The target was an MPN domain-containing protein from Sphingomonas, with the sequence: MEQAHVHLPLERLAALEIGPLGATIALFAPIATVCEEIAVFAYLGPEWRLLGMRHVPSGLADAVTISLREIVTDALAFDCLAVVMAHNHPSGDPTPSNADYAFTRRLAYALDLVGVRLFDHLVIACDGCESFRQRGLL

The starting design was a minibinder of 70 residues: MEILKFKSEKEALEAYAEQITEEELEELFKLHAIFRSKDVSQEERDDAIEKIMLILLKVMKRVIKKRKEQ

Predicted structure:
């Protein structure tokens, strides 16, 4: 019957207890629809517990002038183990730019020096999503 | 920044359930088992987390699209 089939996915999802990770993803997904470029940084503790988040306005996310100092300061203040970064491409094309590559490399290096891991950088757009980690770039 | 909000974890799970495919759900179960396992390497655990994030992101984008159509 239709009822049993519809309820199975919900019961199975509940069993996975995806709360903290699901909450983090729910905060990232809406940036795909924003008309301006923005970046979001999630600061993560043990067992992927979300410790804090920072939103960086348009222009700062894709410029070399984005303050790595502020990100590192946040990471230390939260006492986090890992950072996940995401930003959007309003164009709809999730392909990372050369500036995205350069920034990601600098950020990963800076965080590594203070014992914090840049786990991934997600580029989110209407046409898809690209992961730096999945592409072997982290 | 406007962010899609849910009033409860239950509401969020219901939204995922409405848009998730059977194939995606089966993959989430496999990945979550890896994520929770004590017997996998850290690299295997990390890879599972990455894949879980990508699936959930894709499903949530479908949720957002459906809500815009209404």
């Amino acid at each position: 019957m239709e009822q049993a089939h519809v309820h199975l996915p919900l019961e199975r999802l509940a069993a996975l207890e995806i709360g903290p990770l699901g909450a983090t993803i729910a905060l990232f997904a809406p940036i795909a629809t924003v008309c301006e470029e923005i970046a979001v940084f999630a600061y993560l503790g043990p067992e992927w517990r979300l410790l804090g988040m920072r939103h960086v306005p348009s222009g700062l996310a894709d410029a070399v002038t984005i303050s790595l100092r502020e990100i590192v300061t946040d990471a230390l203040a939260f006492d986090c183990l890992a950072v996940v970064m995401a930003h959007n491409h309003p164009s709809g094309d999730p392909t990372p730019s050369n500036a995205d590559y350069a920034f990601t490399r600098r950020l990963a290096y800076a965080l590594d020096l203070v014992g914090v891991r840049l786990f991934d950088h997600l580029v989110i757009a209407c046409d898809g999503c690209e992961s730096f980690r999945q592409r072997g770039l982290l | 920044m406007e962010i899609l909000k849910f009033k409860s974890e239950k509401e969020a799970l219901e939204a995922y359930a409405e848009q998730i495919t059977e194939e995606e759900l089966e993959e989430l179960f496999k990945l979550h088992a890896i994520f929770r396992s004590k017997d996998v390497s850290q690299e295997e655990r990390d890879d599972a987390i990455e894949k879980i994030m990508l699936i959930l992101l894709k499903v949530m984008k479908r949720v957002i699209k459906k809500r815009k159509e209404q």

The binder's three helices covered a largely hydrophobic site. Helices 1 and 2 lay against target Pro9, Leu10, Leu13 and Leu16, beside the charged Arg12. Helix 3 crossed target Leu21, Trp48 and Phe119 and formed salt bridges with target Arg117 and Arg133.

Every structure here, and every gain, loss or tie in binding, was computed rather than measured. Each replacement was made in the working design, meaning the best binder up to that point.

## Design 1: position 54

Lysine was put in place of Leu54, which only grazed target Leu122, Cys129, Ser131 and Gln134. In essence, this left predicted binding as it was, and the replacement was not kept. Lys54 rested against target Gln134, and the binder shifted, trading some contacts for others. A position so little buried could probably accommodate a charge.

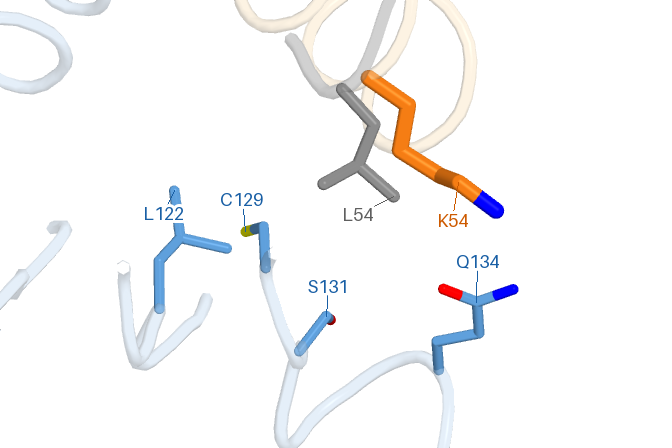
Lysine (orange) in place of binder Leu54 (gray), with target Leu122, Cys129, Ser131 and Gln134 (blue). The close-ups each come from a single predicted structure, whose polar contacts are dashed; a bond that most other predictions lack is treated as absent in the text.

## Design 2: positions 13, 32 and 46

This design had aspartate in place of Leu13, tyrosine in place of His32 and isoleucine in place of Asp46. On the target, the leucine had touched Leu13 and Ala14, the histidine Leu16, and the aspartate Arg117 and Phe119. Following these replacements, the binder was predicted to bind far more weakly. No reliable bound structure emerged. Burying a charge and removing a salt bridge were plausible causes, but the effects could not be separated.

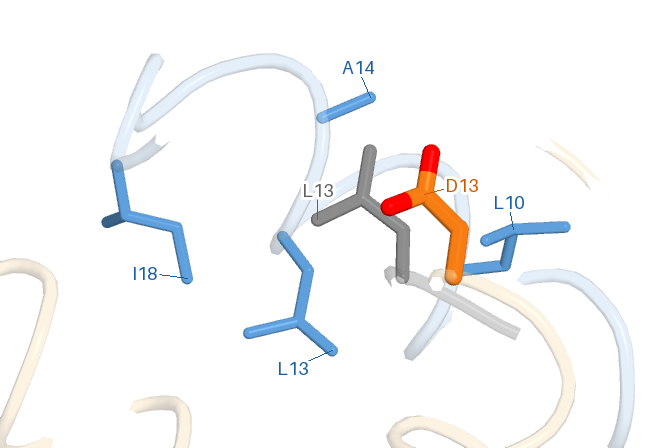
Aspartate in place of binder Leu13, laid onto the earlier pose, with target Leu10, Leu13, Ala14 and Ile18.

## Design 3: position 46

Glutamate went in place of Asp46, which paired with target Arg117 and lay against Phe119. The replacement made computed binding about the same, so aspartate stayed. Glu46 preserved both contacts and added a salt bridge to target Arg133. Negative charge seemed to matter more here than side-chain length.

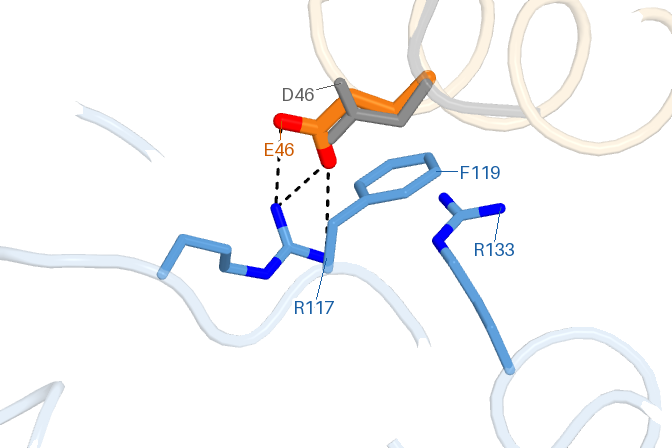
Glutamate in place of binder Asp46, with target Arg117, Phe119 and Arg133.

## Design 4: positions 29, 50 and 60

Tyrosine stood in place of Phe29, glutamine in place of Glu50 and phenylalanine in place of Met60. Phe29 had touched target Arg12 and Leu16, Glu50 had engaged target Arg133 and Gln134, and Met60 had no lasting partner. Relative to the working design, the predicted interaction was stronger, and all three were carried forward.

Tyr29 retained the ring's packing and hydrogen-bonded to the backbone of target Arg12. Gln50 gave up a salt bridge but hydrogen-bonded to target Ser131 and lay against Phe119, Arg133 and Gln134. Phe60 found no regular contact. The new hydrogen bonds may have helped, though no single replacement could be credited.

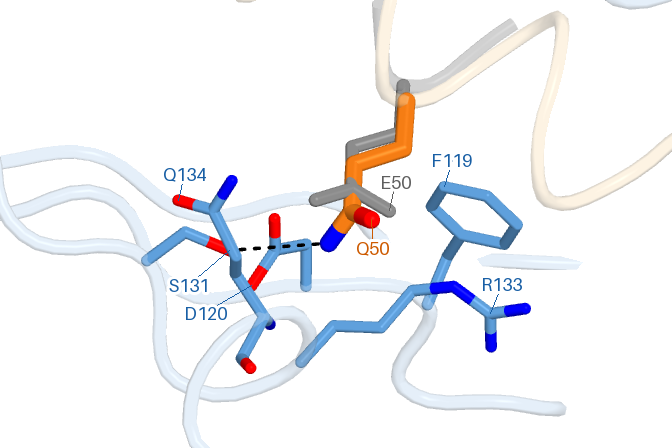
Glutamine in place of binder Glu50, with target Phe119, Ser131, Arg133 and Gln134.

## Design 5: position 56

Leu56 lightly brushed target Leu21. Phenylalanine was tried in its place, and modelled binding dropped. The ring reached target Leu13, Ile18, Gly22 and Ile25, but binder Leu57 lost target Ile124 and binder Lys61 lost its hydrogen bond to target Ala125. The added bulk may have unseated the rest of helix 3.

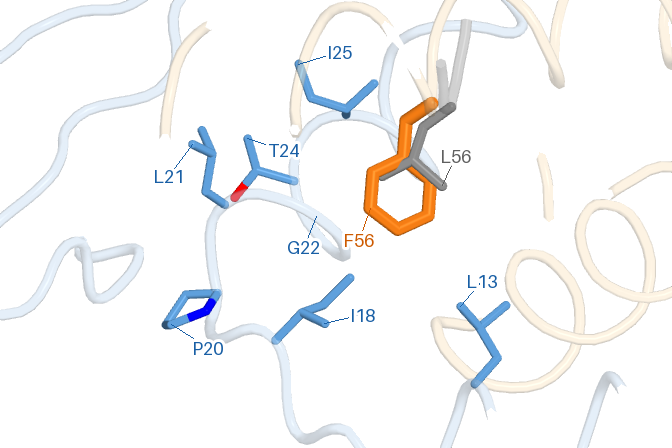
Phenylalanine in place of binder Leu56, with target Leu13, Ile18, Leu21, Gly22 and Ile25.

## Design 6: position 64

Tryptophan was put in place of Ile64, which had no consistent contact with the target. Its effect was to reduce predicted binding. Trp64 reached target Thr33, a new contact that did not explain the decline.

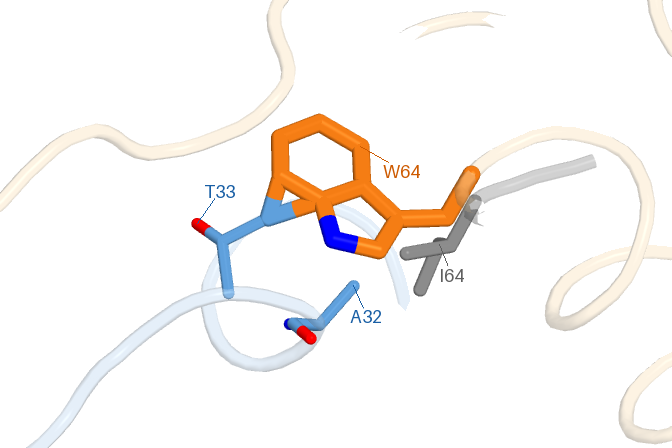
Tryptophan in place of binder Ile64, with target Ala32 and Thr33.

## Design 7: position 28

Valine went in place of Leu28, which sat against target Leu16. Afterward, the binder was expected to bind more weakly. Val28 scarcely reached that leucine, suggesting that the shorter side chain loosened the packing. Valine is also less suited to a helix.

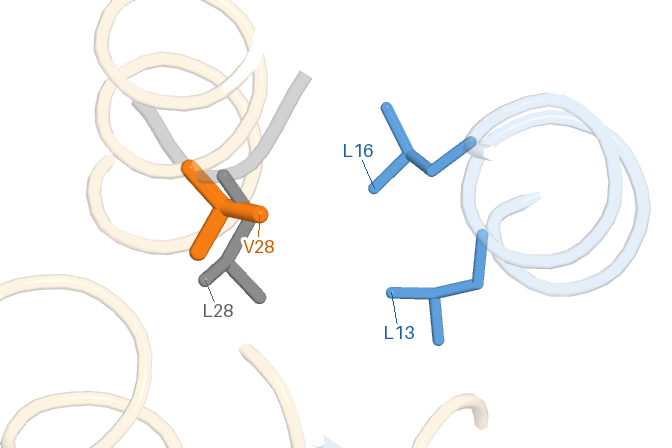
Valine in place of binder Leu28, with target Leu13 and Leu16.

## Design 8: position 46

Serine stood in place of Asp46, which paired with target Arg117 and touched Phe119 and Arg133. This made computed binding weaker. The binder shifted, and Ser46 hydrogen-bonded to target Asp120 while touching Arg133 and Gln134. These contacts apparently could not compensate for the salt bridge that glutamate had preserved.

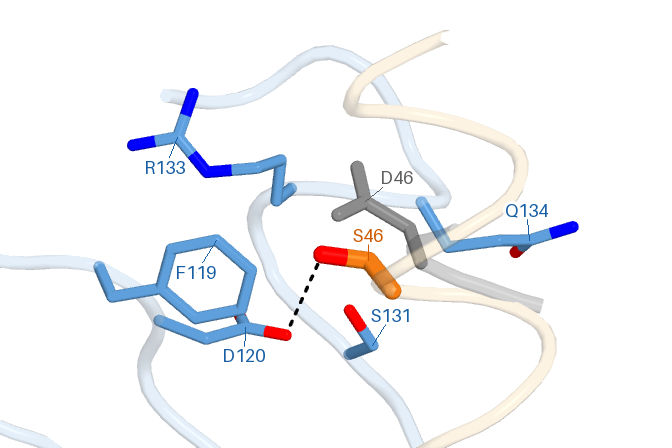
Serine in place of binder Asp46, the old binder laid onto the new pose, with target Asp120, Arg133 and Gln134.

## Design 9: positions 29, 50 and 53

This design had methionine in place of Tyr29, tryptophan in place of Gln50 and tyrosine in place of Met53. Tyr29 and Gln50 had hydrogen-bonded to target Arg12 and Ser131, respectively, and Met53 had touched target Val84 and Phe119. Against the working design, the predicted interaction was neither clearly stronger nor weaker, and none was kept.

Both hydrogen bonds disappeared, as did the salt bridges of binder Asp46 and Asp47 when the pose moved. Tyr53, however, met target Leu21, Ile25 and Phe119 and hydrogen-bonded to Asp120. Gains and losses may have cancelled.

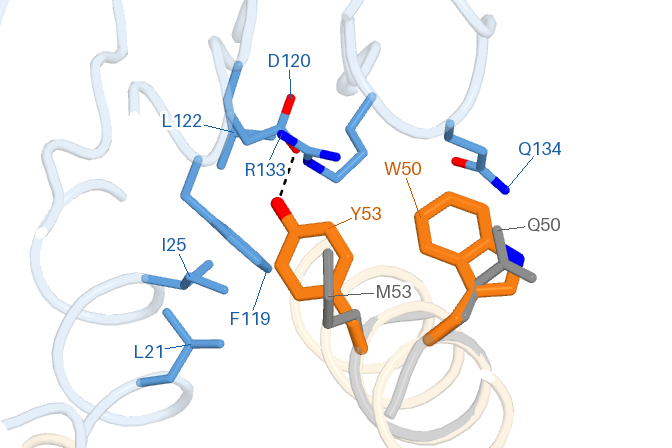
Tyrosine and tryptophan in place of binder Met53 and Gln50, overlaid in the new pose, with target Ile25, Phe119, Asp120 and Arg133.

## Design 10: position 12

Ala12 had no regular partner on the target. Leucine was tried in its place; modelled binding rose, and this became the working design. Leu12 reached target Ala23, while binder Met1 gained target Ile31 and Ile38. The longer hydrophobic side chain probably spanned a gap that alanine had left open.

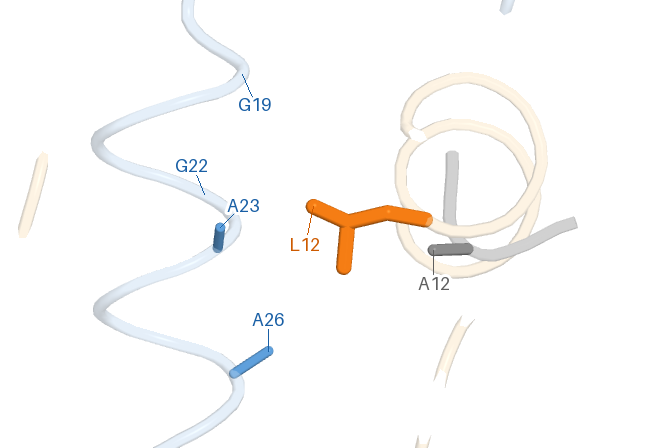
Leucine in place of binder Ala12, overlaid in the new pose, with target Gly19, Gly22, Ala23 and Ala26.

## Design 11: position 20

Valine was put in place of Ile20, a loop residue resting on target Leu13. What this did was boost predicted binding, and it was carried forward. Val20 itself only skimmed target Pro9 and Leu13, but the binder moved, bringing its Leu12 onto target Ile25 and its Leu13 onto target Leu10 as its Met1 lost contacts. A smaller loop residue may have let helix 1 settle better.

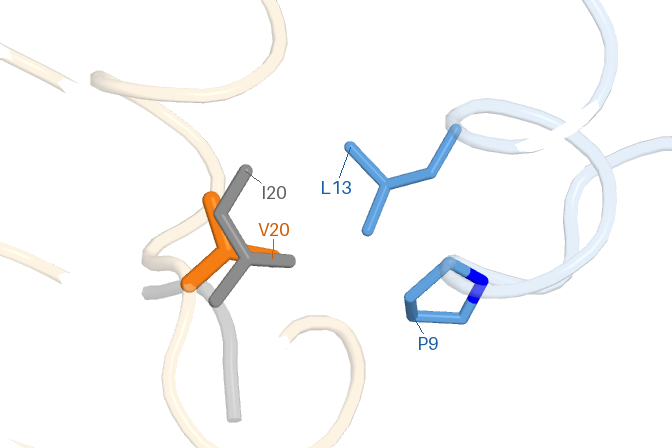
Valine in place of binder Ile20, with target Pro9 and Leu13.

## Design 12: position 12

Phenylalanine went in place of Leu12, which now lay against target Ile25 and Ala29. Following the replacement, the binder was predicted to bind much more weakly. Phe12 sat instead on target Gly19, Gly22 and Ala23, and binder Leu13 lost target Leu10 and Leu13. The rigid ring probably could not fit where leucine had, displacing the helix.

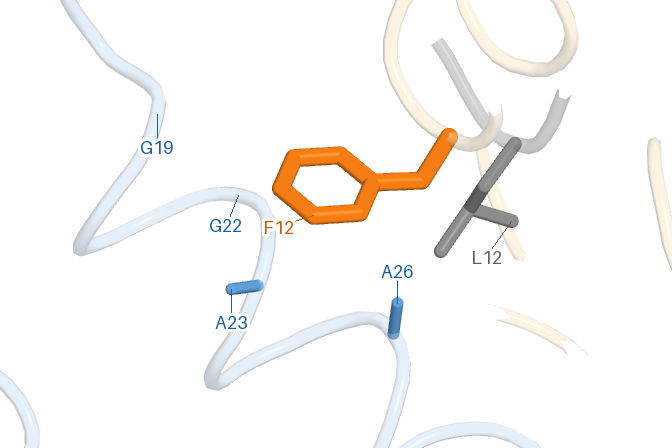
Phenylalanine in place of binder Leu12, overlaid in the new pose, with target Gly19, Gly22, Ala23 and Ala26.

## Design 13: position 46

Proline stood in place of Asp46, the partner of target Arg117 and Phe119. It made computed binding far weaker. Pro46 still touched target Phe119, but the salt bridge was gone and the pose changed. Besides lacking charge, proline restricts the backbone and may have distorted helix 3.

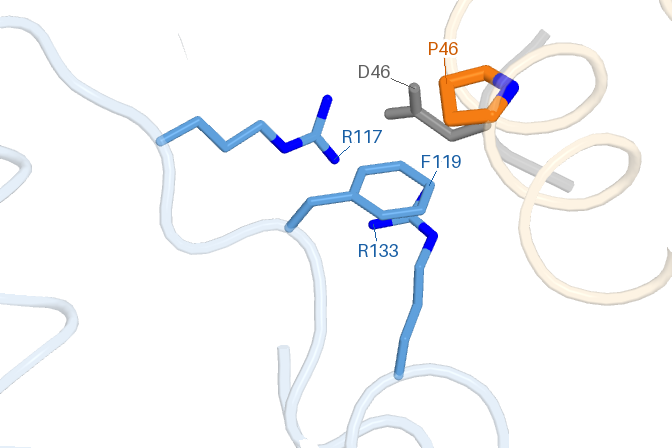
Proline in place of binder Asp46, with target Arg117, Phe119 and Arg133.

## Design 14: position 4

Histidine was put in place of Leu4, a loop residue in slight contact with target Ala32 and Thr33. Relative to the working design, the predicted interaction was weaker. His4 held no contact, and in the shifted pose binder Leu12 and Leu13 lost target Ile25 and Leu10. The cost may thus have been indirect.

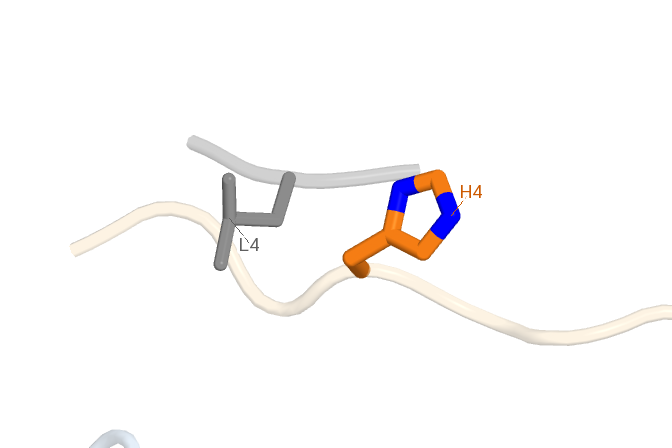
Histidine in place of binder Leu4, the old binder laid onto the new pose.

## Design 15: position 68

Lys68, near the end of helix 3, just reached target Cys126. Threonine was tried in its place, and modelled binding fell. Thr68 had no lasting partner, and helix 1 lost the same packing as in the preceding design. The local contacts did not explain so distant a change.

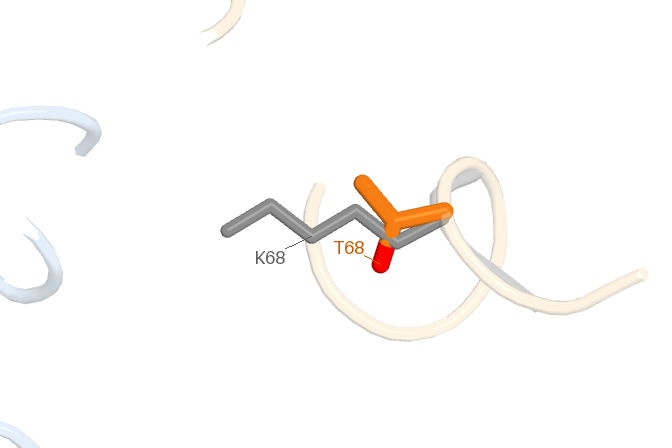
Threonine in place of binder Lys68, the old binder laid onto the new pose.

## Design 16: position 16

Phenylalanine went in place of Tyr16, which leaned on target Ile25. The effect was to lower predicted binding. Phe16 kept that contact and added target Phe28, while binder His32 lost target Pro20. No hydrogen bond to the target had been seen for the tyrosine hydroxyl, so its advantage remained unexplained.

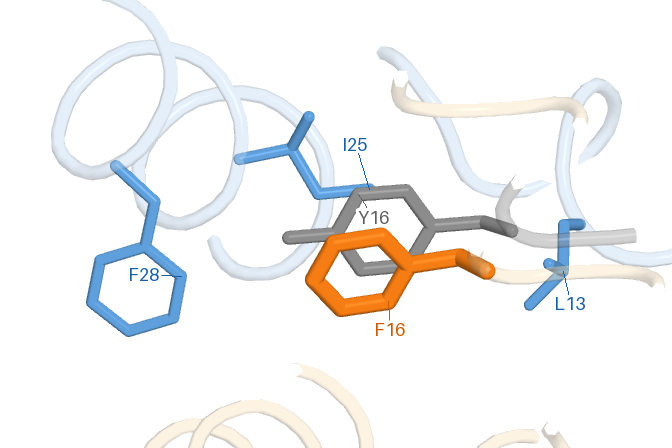
Phenylalanine in place of binder Tyr16, with target Leu13, Ile25 and Phe28.

## Design 17: positions 12, 35 and 47

This design had isoleucine in place of Leu12, tryptophan in place of Phe35 and glutamate in place of Asp47. On the target, the leucine had touched Ile25 and Ala29, the phenylalanine Pro20, Glu47 and Trp48, and the aspartate had paired with Arg133. With these replacements, the binder was expected to bind more weakly. Binder Ile12 and Glu47 made no sustained contact, and Trp35 retained only target Trp48. Lost packing or the lost salt bridge could have been responsible.

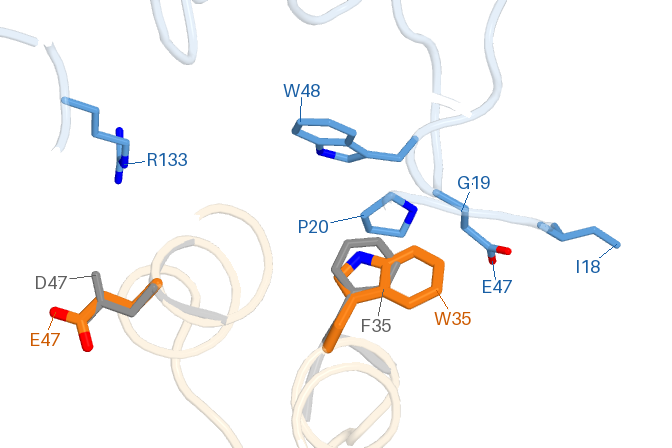
Tryptophan and glutamate in place of binder Phe35 and Asp47, with target Pro20, Glu47, Trp48 and Arg133.

## Design 18: position 22

Arginine stood in place of Glu22, which formed a salt bridge with target Arg12. The charge reversal made computed binding weaker. Arg22 found no partner, and the binder shifted. An attraction had been removed, and repulsion between the arginines may have added to the cost.

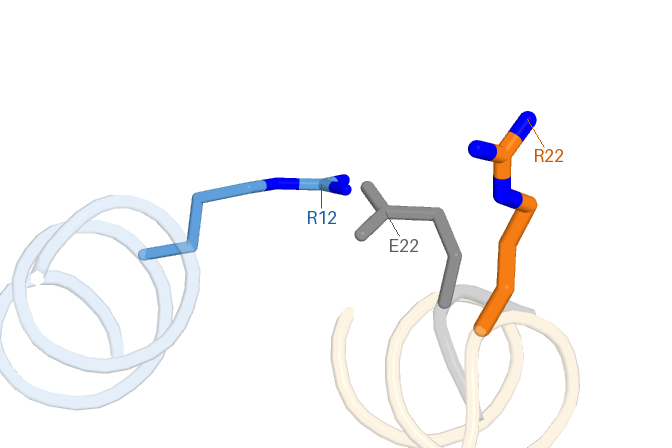
Arginine in place of binder Glu22, with target Arg12.

## Design 19: positions 36, 49 and 53

Glutamine went in place of both Arg36 and Met53, and methionine in place of Ile49. Arg36 had hydrogen-bonded to the backbone of target Ile18. Ile49 and Met53 had covered target Trp48 and Phe119, with Met53 also reaching target Thr24 and Leu122. Compared with the working design, the predicted interaction was far weaker.

Met49 kept its partners and added target Leu21, but Gln36 held no contact and Gln53 touched only target Ile25. A polar amide probably suited the hydrophobic patch poorly, although its effect was not isolated.

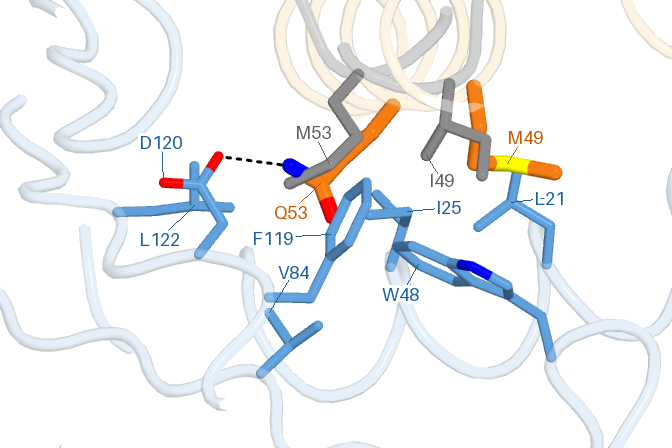
Glutamine and methionine in place of binder Met53 and Ile49, with target Leu21, Ile25, Trp48 and Phe119.

## The resulting binder

Design 11 was the best overall, with predicted binding far stronger than at the start. It carried the new residues Leu12, Val20, Tyr29, Gln50 and Phe60, and its interface was modelled with confidence.

Its sequence was: MEILKFKSEKELLEAYAEQVTEEELEELYKLHAIFRSKDVSQEERDDAIQKIMLILLKVFKRVIKKRKEQ

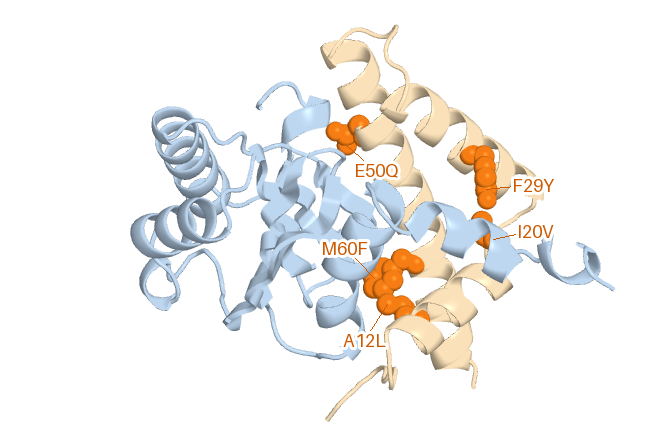
The whole final complex, with the target pale blue, the binder pale orange and the replaced side chains as orange spheres.

The predictions favored hydrophobic side chains of closely matched size. On helix 1, these were Leu12 against target Ile25 and Ala29, Leu13 against target Leu10, and Tyr16, followed by a small valine at loop position 20. On helix 2, leucine was preferred to valine at 28, and Phe35 met target Pro20 and Trp48. On helix 3, Ile49 and Met53 covered target Trp48 and Phe119, while Leu57 and Phe60 lay against target Phe28.

Around that packing, the predictions favored acids facing the target's arginines: Glu22 for Arg12, aspartate or glutamate at 46 for Arg117 and, less certainly, Asp47 for Arg133. Hydrogen bonds from binder Tyr29 and Gln50 accompanied a gain but were never tested alone. The changes to avoid were removing or reversing the charges at 22 and 46, placing large rings at 12, 56 or 64 and, judging only from combined replacements, putting polar residues at 13 or 53.